Designing a minibinder for I-CreI

The target is the DNA endonuclease I-CreI from Chlamydomonas reinhardtii.

Target sequence: MNTKYNKEFLLYLAGFVDGDGSIIAQIKPNQSYKFKHQLSLTFQVTQKTQRRWFLDKLVDEIGVGYVRDRGSVSDYILSEIKPLHNFLTQLQPFLKLKQKQANLVLKIIEQLPSAKESPDKFLEVCTWVDQIAALNDSKTRKTTSETVRAVLDSLSEKKKSSP

Starting binder, the first working design: MTEEQKRILEHLSVMRANNKSAIALTEEAMADAKKMPSPNSPAAYDILDAILDKLHGEAELLSEAEYLVE

Folding the sequences together gives this model.
């Protein structure tokens, strides 16, 4: 799980990711979580499906992740937290256009344990997800830190009114 | 590492292996659904694709659980 990547590979890939890669964070409603939301973090590379062989090669070279087809387009996807942290830690120094998003994802991962225990810390981490979305120019988000705040305020009011 | 942490991580390891096997089987079933001589081929493929999405979501959750337990 703590694979050390070759520097020549990281230099090439950082340039490619700045062009065709995405570093994504999402807040997904999920009643199984203490604060009713899953934080989902994804590194993604998209190509036309006729170039899927390049994405399959990324699976082999990164050693984790998978490839998904969605019609004429395919995606390499890495969402597993520990491998993602290890990969982005090594890639981040070479990124030029997406370095801020990478650093925010690393920060979110490192704070996840404390964020799971405190609603105020969870909300703070959710604002970092908002920042990633803003850096990615995302316009169609359903769940933001403000959505989470409303849910958490409702849960707090229910606890106070319970005998 | 406590004994409780060790046991949880051992279970998660088995769950990850089962998840990987289920993903592989689902991908094989999707390939077969494409070849099915039936008007239901697209619907079967779409349901299997939805199952595959859930299995990758499970892999993400298993990774999170491992991280929190370690």
């Amino acid at each position: 799980m703590n694979t050390k990547y070759n520097k020549e590979f990281l230099l090439y890939l950082a340039g490619f990711v700045d062009g065709d890669g995405s570093i994504i964070a999402q807040i997904k409603p999920n009643q199984s979580y203490k604060f009713k939301h899953q934080l989902s973090l994804t590194f993604q590379v998209t190509q036309k499906t006729q170039r899927r062989w390049f994405l399959d090669k990324l699976v082999d070279e990164i050693g984790v992740g998978y490839v998904r087809d969605r019609g004429s387009v395919s995606d390499y996807i890495l969402s597993e937290i520990k491998p993602l942290h290890n990969f982005l830690t090594q890639l981040q120094p070479f990124l030029k256009l997406k370095q801020k998003q990478a650093n925010l994802v690393l920060k979110i991962i490192e704070q996840l344990p404390s964020a799971k225990e405190s609603p105020d810390k969870f909300l703070e981490v959710c604002t970092w997800v908002d920042q990633i979305a803003a850096l990615n120019d995302s316009k169609t988000r359903k769940t933001t830190s403000e959505t989470v705040r409303a849910v958490l305020d409702s849960l707090s009011e229910k606890k106070k009114s319970s005998p | 590492m406590t004994e409780e942490q060790k046991r949880i991580l051992e279970h998660l390891s088995v769950m990850r292996a089962n998840n990987k096997s289920a993903i592989a089987l689902t991908e094989e079933a999707m390939a077969d659904a494409k070849k099915m001589p039936s008007p239901n081929s697209p619907a079967a493929y779409d349901i299997l694709d939805a199952i595959l999405d859930k299995l990758h979501g499970e892999a993400e959750l298993l990774s999170e659980a491992e991280y929190l337990v370690e």

All structures and binding outcomes here come from computation, and none has been measured.

Problem: Binder E70 lies against target K82 and forms a salt bridge with it. What does E to D at position 70 do?

Solution: The prediction is about level, so E70 stays. The shorter aspartate keeps the salt bridge without the packing, suggesting that charge matters more than length.

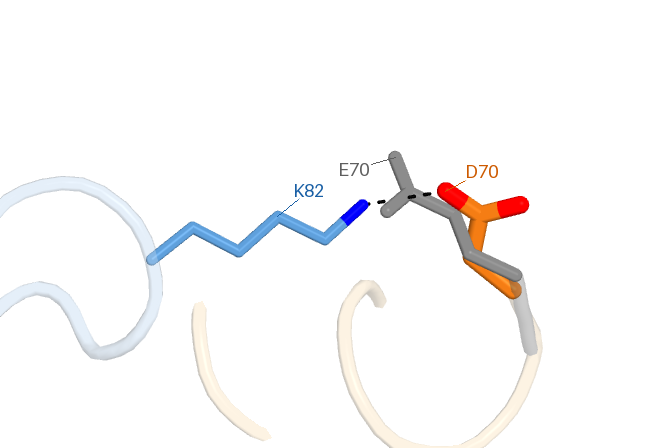
E to D at position 70 beside target K82, with the old side chain gray, the new one orange and the target blue. Only one of the repeated predictions is pictured each time, with dashes for its possible hydrogen bonds; the text counts only contacts that most of the models share.

Problem: Binder H56 rests on target Y66, and binder L68 on target P113 and K116. How does H to F at position 56 fare alongside L to A at position 68?

Solution: The pair comes out far behind in the prediction and is dropped. No reliable binding arrangement emerges. Phenylalanine lacks histidine's polar nitrogens and alanine offers little packing surface, but either could be responsible.

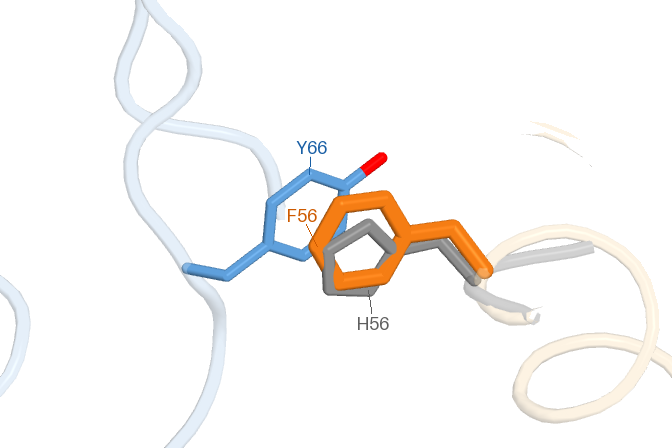
H to F at position 56 near target Y66, overlaid on the earlier design's pose.

Problem: Binder S63 touches target E80 and hydrogen-bonds to the backbone of target I81. What follows from S to L at position 63?

Solution: This step falls far behind in the prediction, and S63 stays. The binder's placement becomes uncertain, plausibly because leucine cannot make the hydrogen bond and is bulky for a spot so near the target backbone.

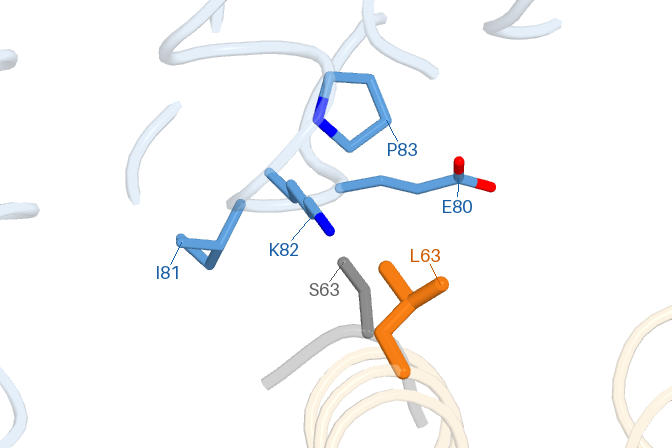
S to L at position 63 with target E80, I81, K82 and P83.

Problem: In the binder, H11 on the first helix has no stable target contact, and A59 on the second only grazes target E80. What about H to K at position 11 with A to R at position 59?

Solution: The pair comes out ahead in the prediction and becomes the working design. R59 packs against E80 and forms a salt bridge with it, while K11 makes no lasting contact. Target R68 also gains a salt bridge from binder D49 and packing from binder L52. Arginine's reach and charge are the likely cause, though this step cannot separate the substitutions.

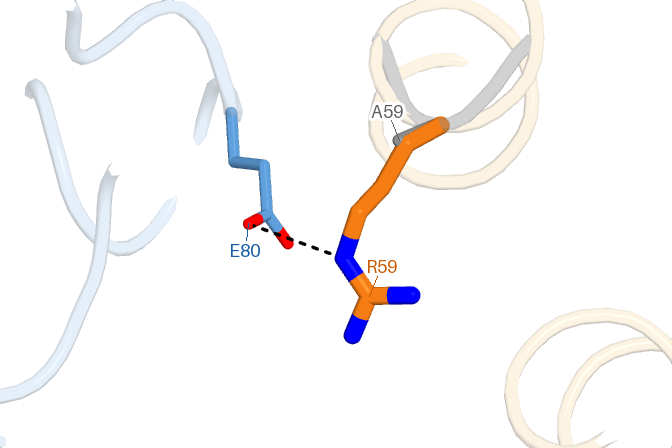
A to R at position 59 beside target E80.

Problem: Binder L61 sits against target Y33 and Q38. What comes of L to Q at position 61?

Solution: Glutamine comes out ahead in the prediction and joins the working design. It hydrogen-bonds to Y33, although binder E64 stops packing on target I81. An amide probably suits these polar neighbors better than a hydrocarbon does.

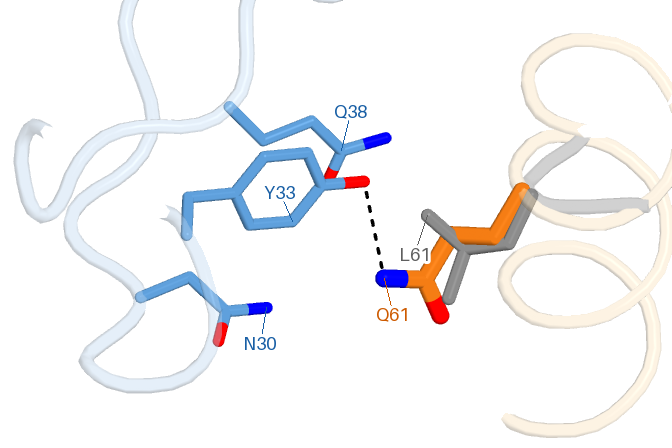
L to Q at position 61 with target N30, Y33 and Q38.

Problem: Binder E60 hydrogen-bonds to target Q38 and S40 and lies against S40 and S79. How does E to D at position 60 compare?

Solution: It comes out behind in the prediction, so E60 remains. D60 still touches S79 but loses the hydrogen bonds, while binder R59 picks up contact with target Y66. The charge is unchanged, so aspartate is probably too short to reach the target strand.

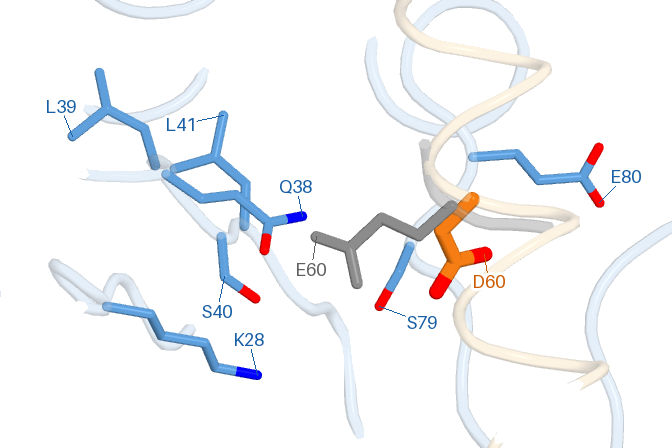
E to D at position 60 near target Q38, S40 and S79.

Problem: Binder Y67 nestles among target I81, K82, I109, L112 and P113, hydrogen-bonding to the backbone of I109. What happens when Y to H at position 67 accompanies E to S at position 60, the partner of target Q38 and S40?

Solution: The variant lands far behind in the prediction and is discarded. It has no dependable pose. Serine likely lacks glutamate's reach, and histidine may fill the largely nonpolar pocket poorly, but their shares of the loss are unknown.

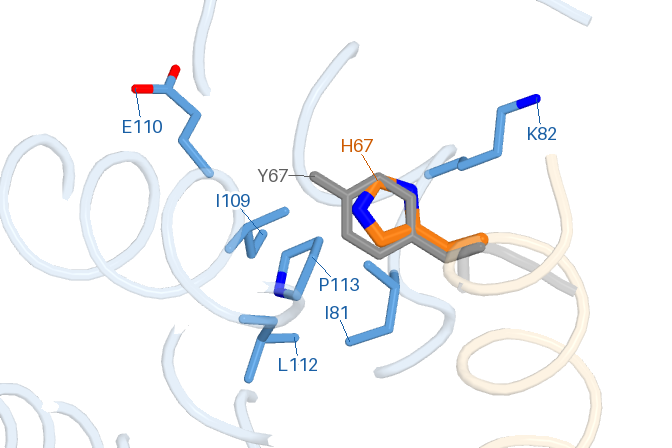
Y to H at position 67 among target I81, K82, I109, L112 and P113, overlaid on the earlier design's pose.

Problem: On the first helix, binder R16 forms a salt bridge with target E80. What is the effect of R to K at position 16?

Solution: Lysine comes out ahead in the prediction and is carried forward. Yet K16 merely brushes E80, so the contacts do not explain the gain.

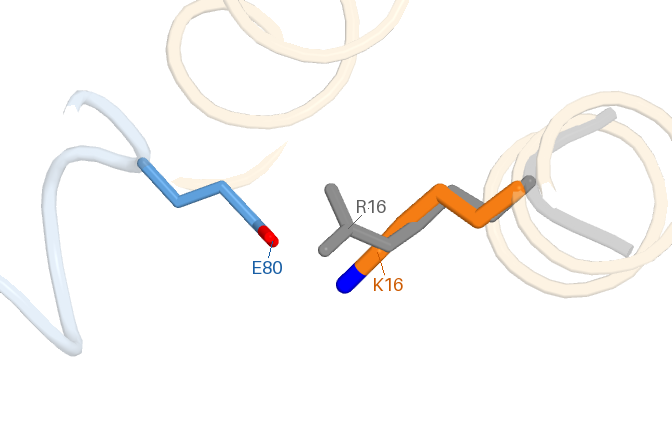
R to K at position 16 near target E80.

Problem: Binder N40, on the second helix, has no consistent target contact. What does N to L at position 40 bring?

Solution: The prediction is roughly even, and N40 stays. Leucine also finds no partner, so its nonpolar surface presumably adds nothing to the interface.

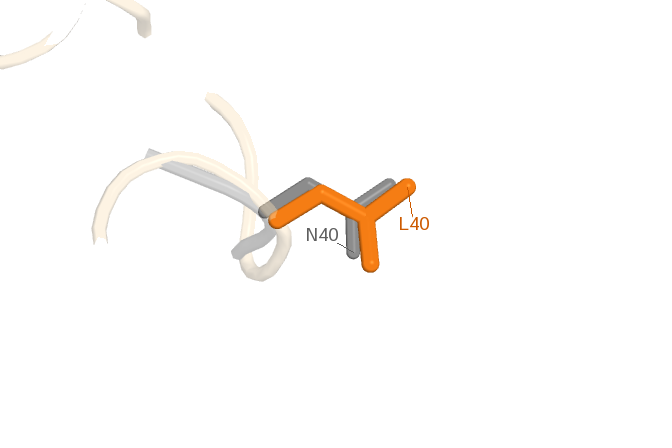
N to L at position 40, with no target residue close enough to draw.

Problem: Binder S21 lies on the first helix, clear of the target. How does S to R at position 21 fare?

Solution: It about ties in the prediction and is not kept. Even the long arginine makes no regular target contact.

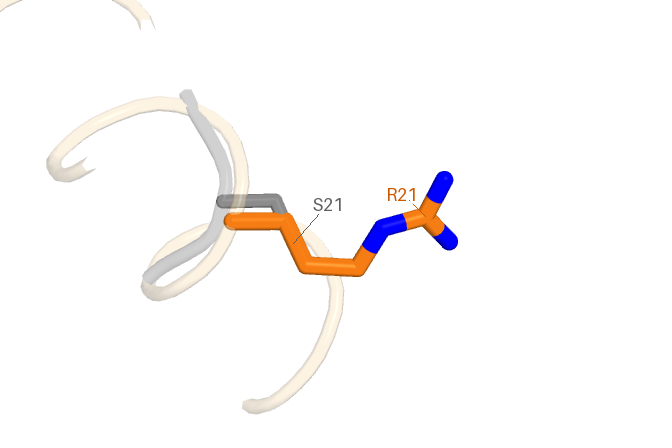
S to R at position 21, with no target residue nearby.

Problem: Binder K54, on the second helix, has no firm target partner. What follows from K to E at position 54?

Solution: The prediction hardly moves, so K54 remains. Glutamate is also unpaired with the target, which may be why reversing the charge matters little.

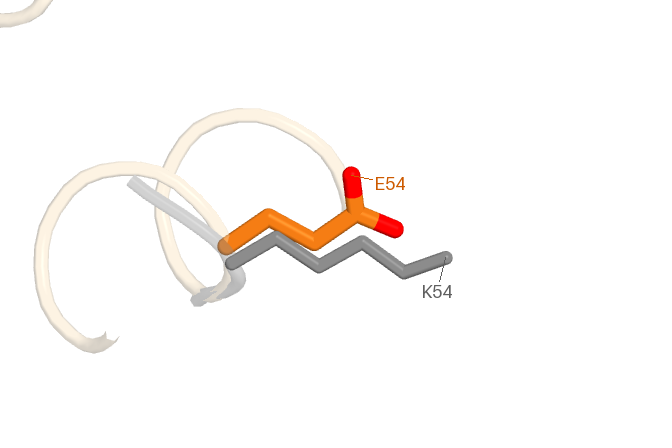
K to E at position 54, with no target residue in range.

Problem: Binder E60 still bonds to target Q38 and S40 and touches S79. What does E to P at position 60 do?

Solution: Proline comes out far behind in the prediction and is set aside. It retains only the S79 contact. Binder L52 also loses target R68, and binder E64 loses its hydrogen bond and packing with target Y33. Beyond removing the carboxylate, proline probably distorts the helix, spreading the loss to neighbors.

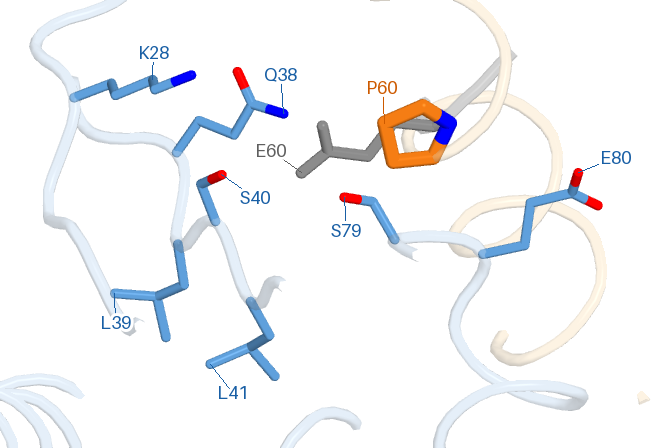
E to P at position 60 near target Q38, S40 and S79.

Problem: Binder P42, early in the second helix, is off the interface. What about P to E at position 42?

Solution: The designs run about level in the prediction, and P42 stays. Glutamate gains no target contact, and helices often accept either residue near their start.

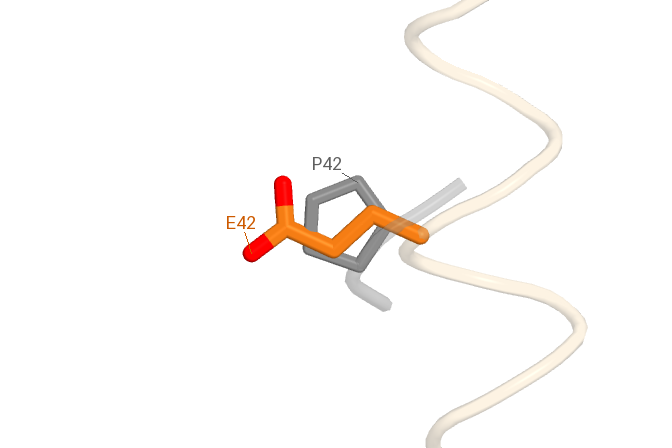
P to E at position 42, with no target residue nearby.

Problem: Binder S13, on the first helix, makes no sustained target contact. How does S to E at position 13 compare?

Solution: Little changes in the prediction, and the working design stands. The added charge finds no target partner.

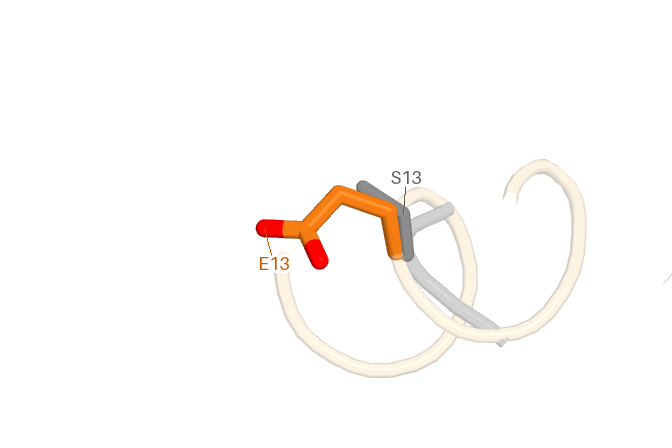
S to E at position 13, with no target residue in range.

Problem: Neither binder I23 on the first helix nor A65 on the second engages the target. What comes of I to V at position 23 with A to V at position 65?

Solution: The pair is about even in the prediction and is not adopted. Neither valine contacts the target steadily. Binder D49 gains a backbone hydrogen bond with target R68, binder L68 touches target L112, and binder E70 stops packing on target K82, apparently to little net effect.

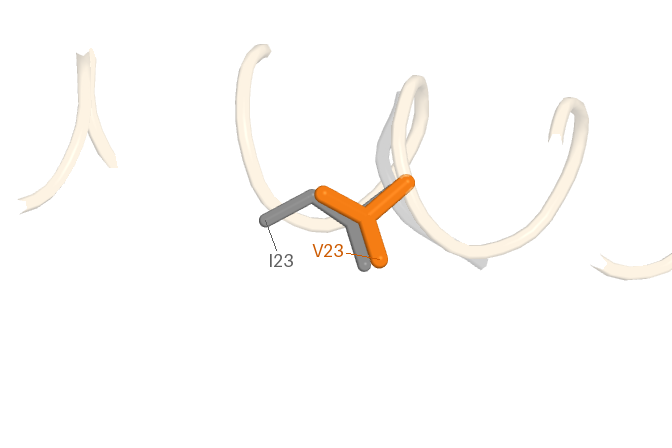
I to V at position 23, with no target residue nearby.

Problem: Binder A44, on the second helix, is off the interface like I23. What about I to V at position 23 with A to V at position 44?

Solution: This step roughly ties in the prediction, and neither substitution is kept. The valines stay off the interface, and a new contact between binder H56 and target R68 brings no evident benefit.

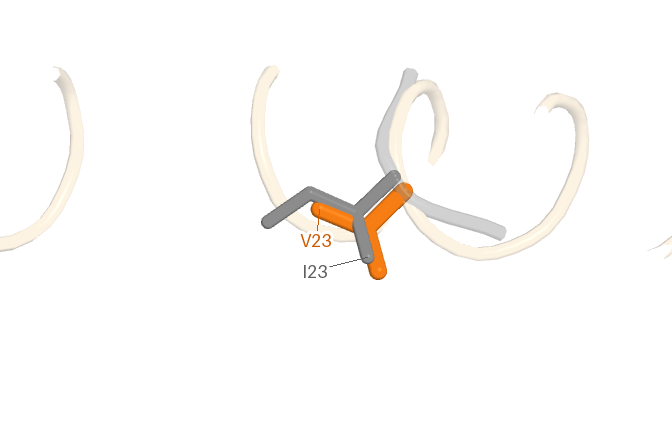
I to V at position 23, with no target residue close enough to draw.

Problem: Binder R59 packs against target E80 and forms a salt bridge with it. What does R to L at position 59 do?

Solution: Leucine comes out behind in the prediction, so R59 stays. L59 keeps the packing without the salt bridge, and binder K16 now pairs with E80. That apparently fails to compensate, suggesting that positive charge at position 59 itself matters.

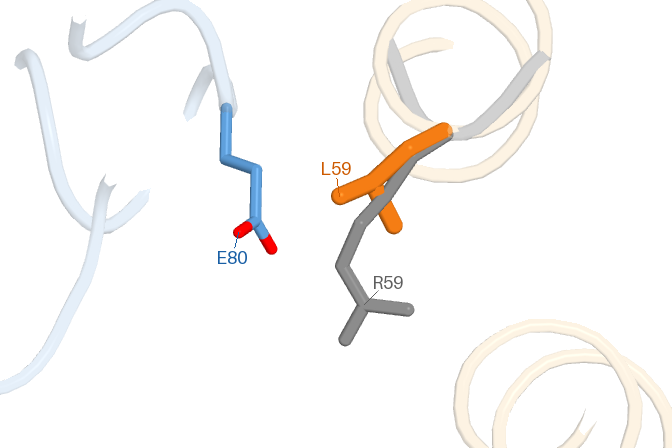
R to L at position 59 beside target E80.

The best design overall carries H to K at position 11, R to K at position 16, A to R at position 59 and L to Q at position 61. It comes out far ahead of the start in the prediction, with a confidently modelled interface.

Final sequence: MTEEQKRILEKLSVMKANNKSAIALTEEAMADAKKMPSPNSPAAYDILDAILDKLHGEREQLSEAEYLVE

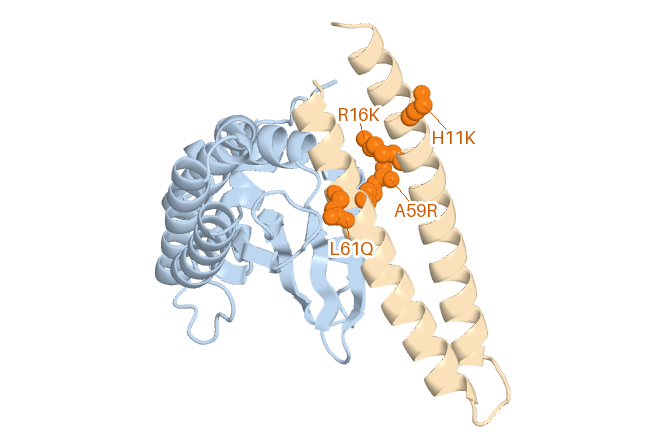
The final complex, with the target pale blue, the binder pale orange and side chains that differ from the start as orange spheres.

The predictions favor an interface carried by the binder's second helix: arginine at 59 for target E80, a full-length glutamate at 60 for target Q38 and S40, glutamine at 61 for target Y33, and a small serine at 63 for the backbone of target I81. Position 70 takes either acid opposite target K82. Lysine is preferred to arginine at 16, for unclear reasons.

Binder Y67 fills the pocket around target I81 and I109, L68 covers target P113 and K116, and H56 rests on target Y66. These appear worth keeping, though each was changed only in a pair. Binder D49, L52 and D53 surround target R68, and binder E64 links target Y33 and K116, but none was varied.

The predictions argue against shortening E60 or replacing it with proline, and against leucine at 59 or 63. Substitutions away from the interface mostly leave predicted binding where it was.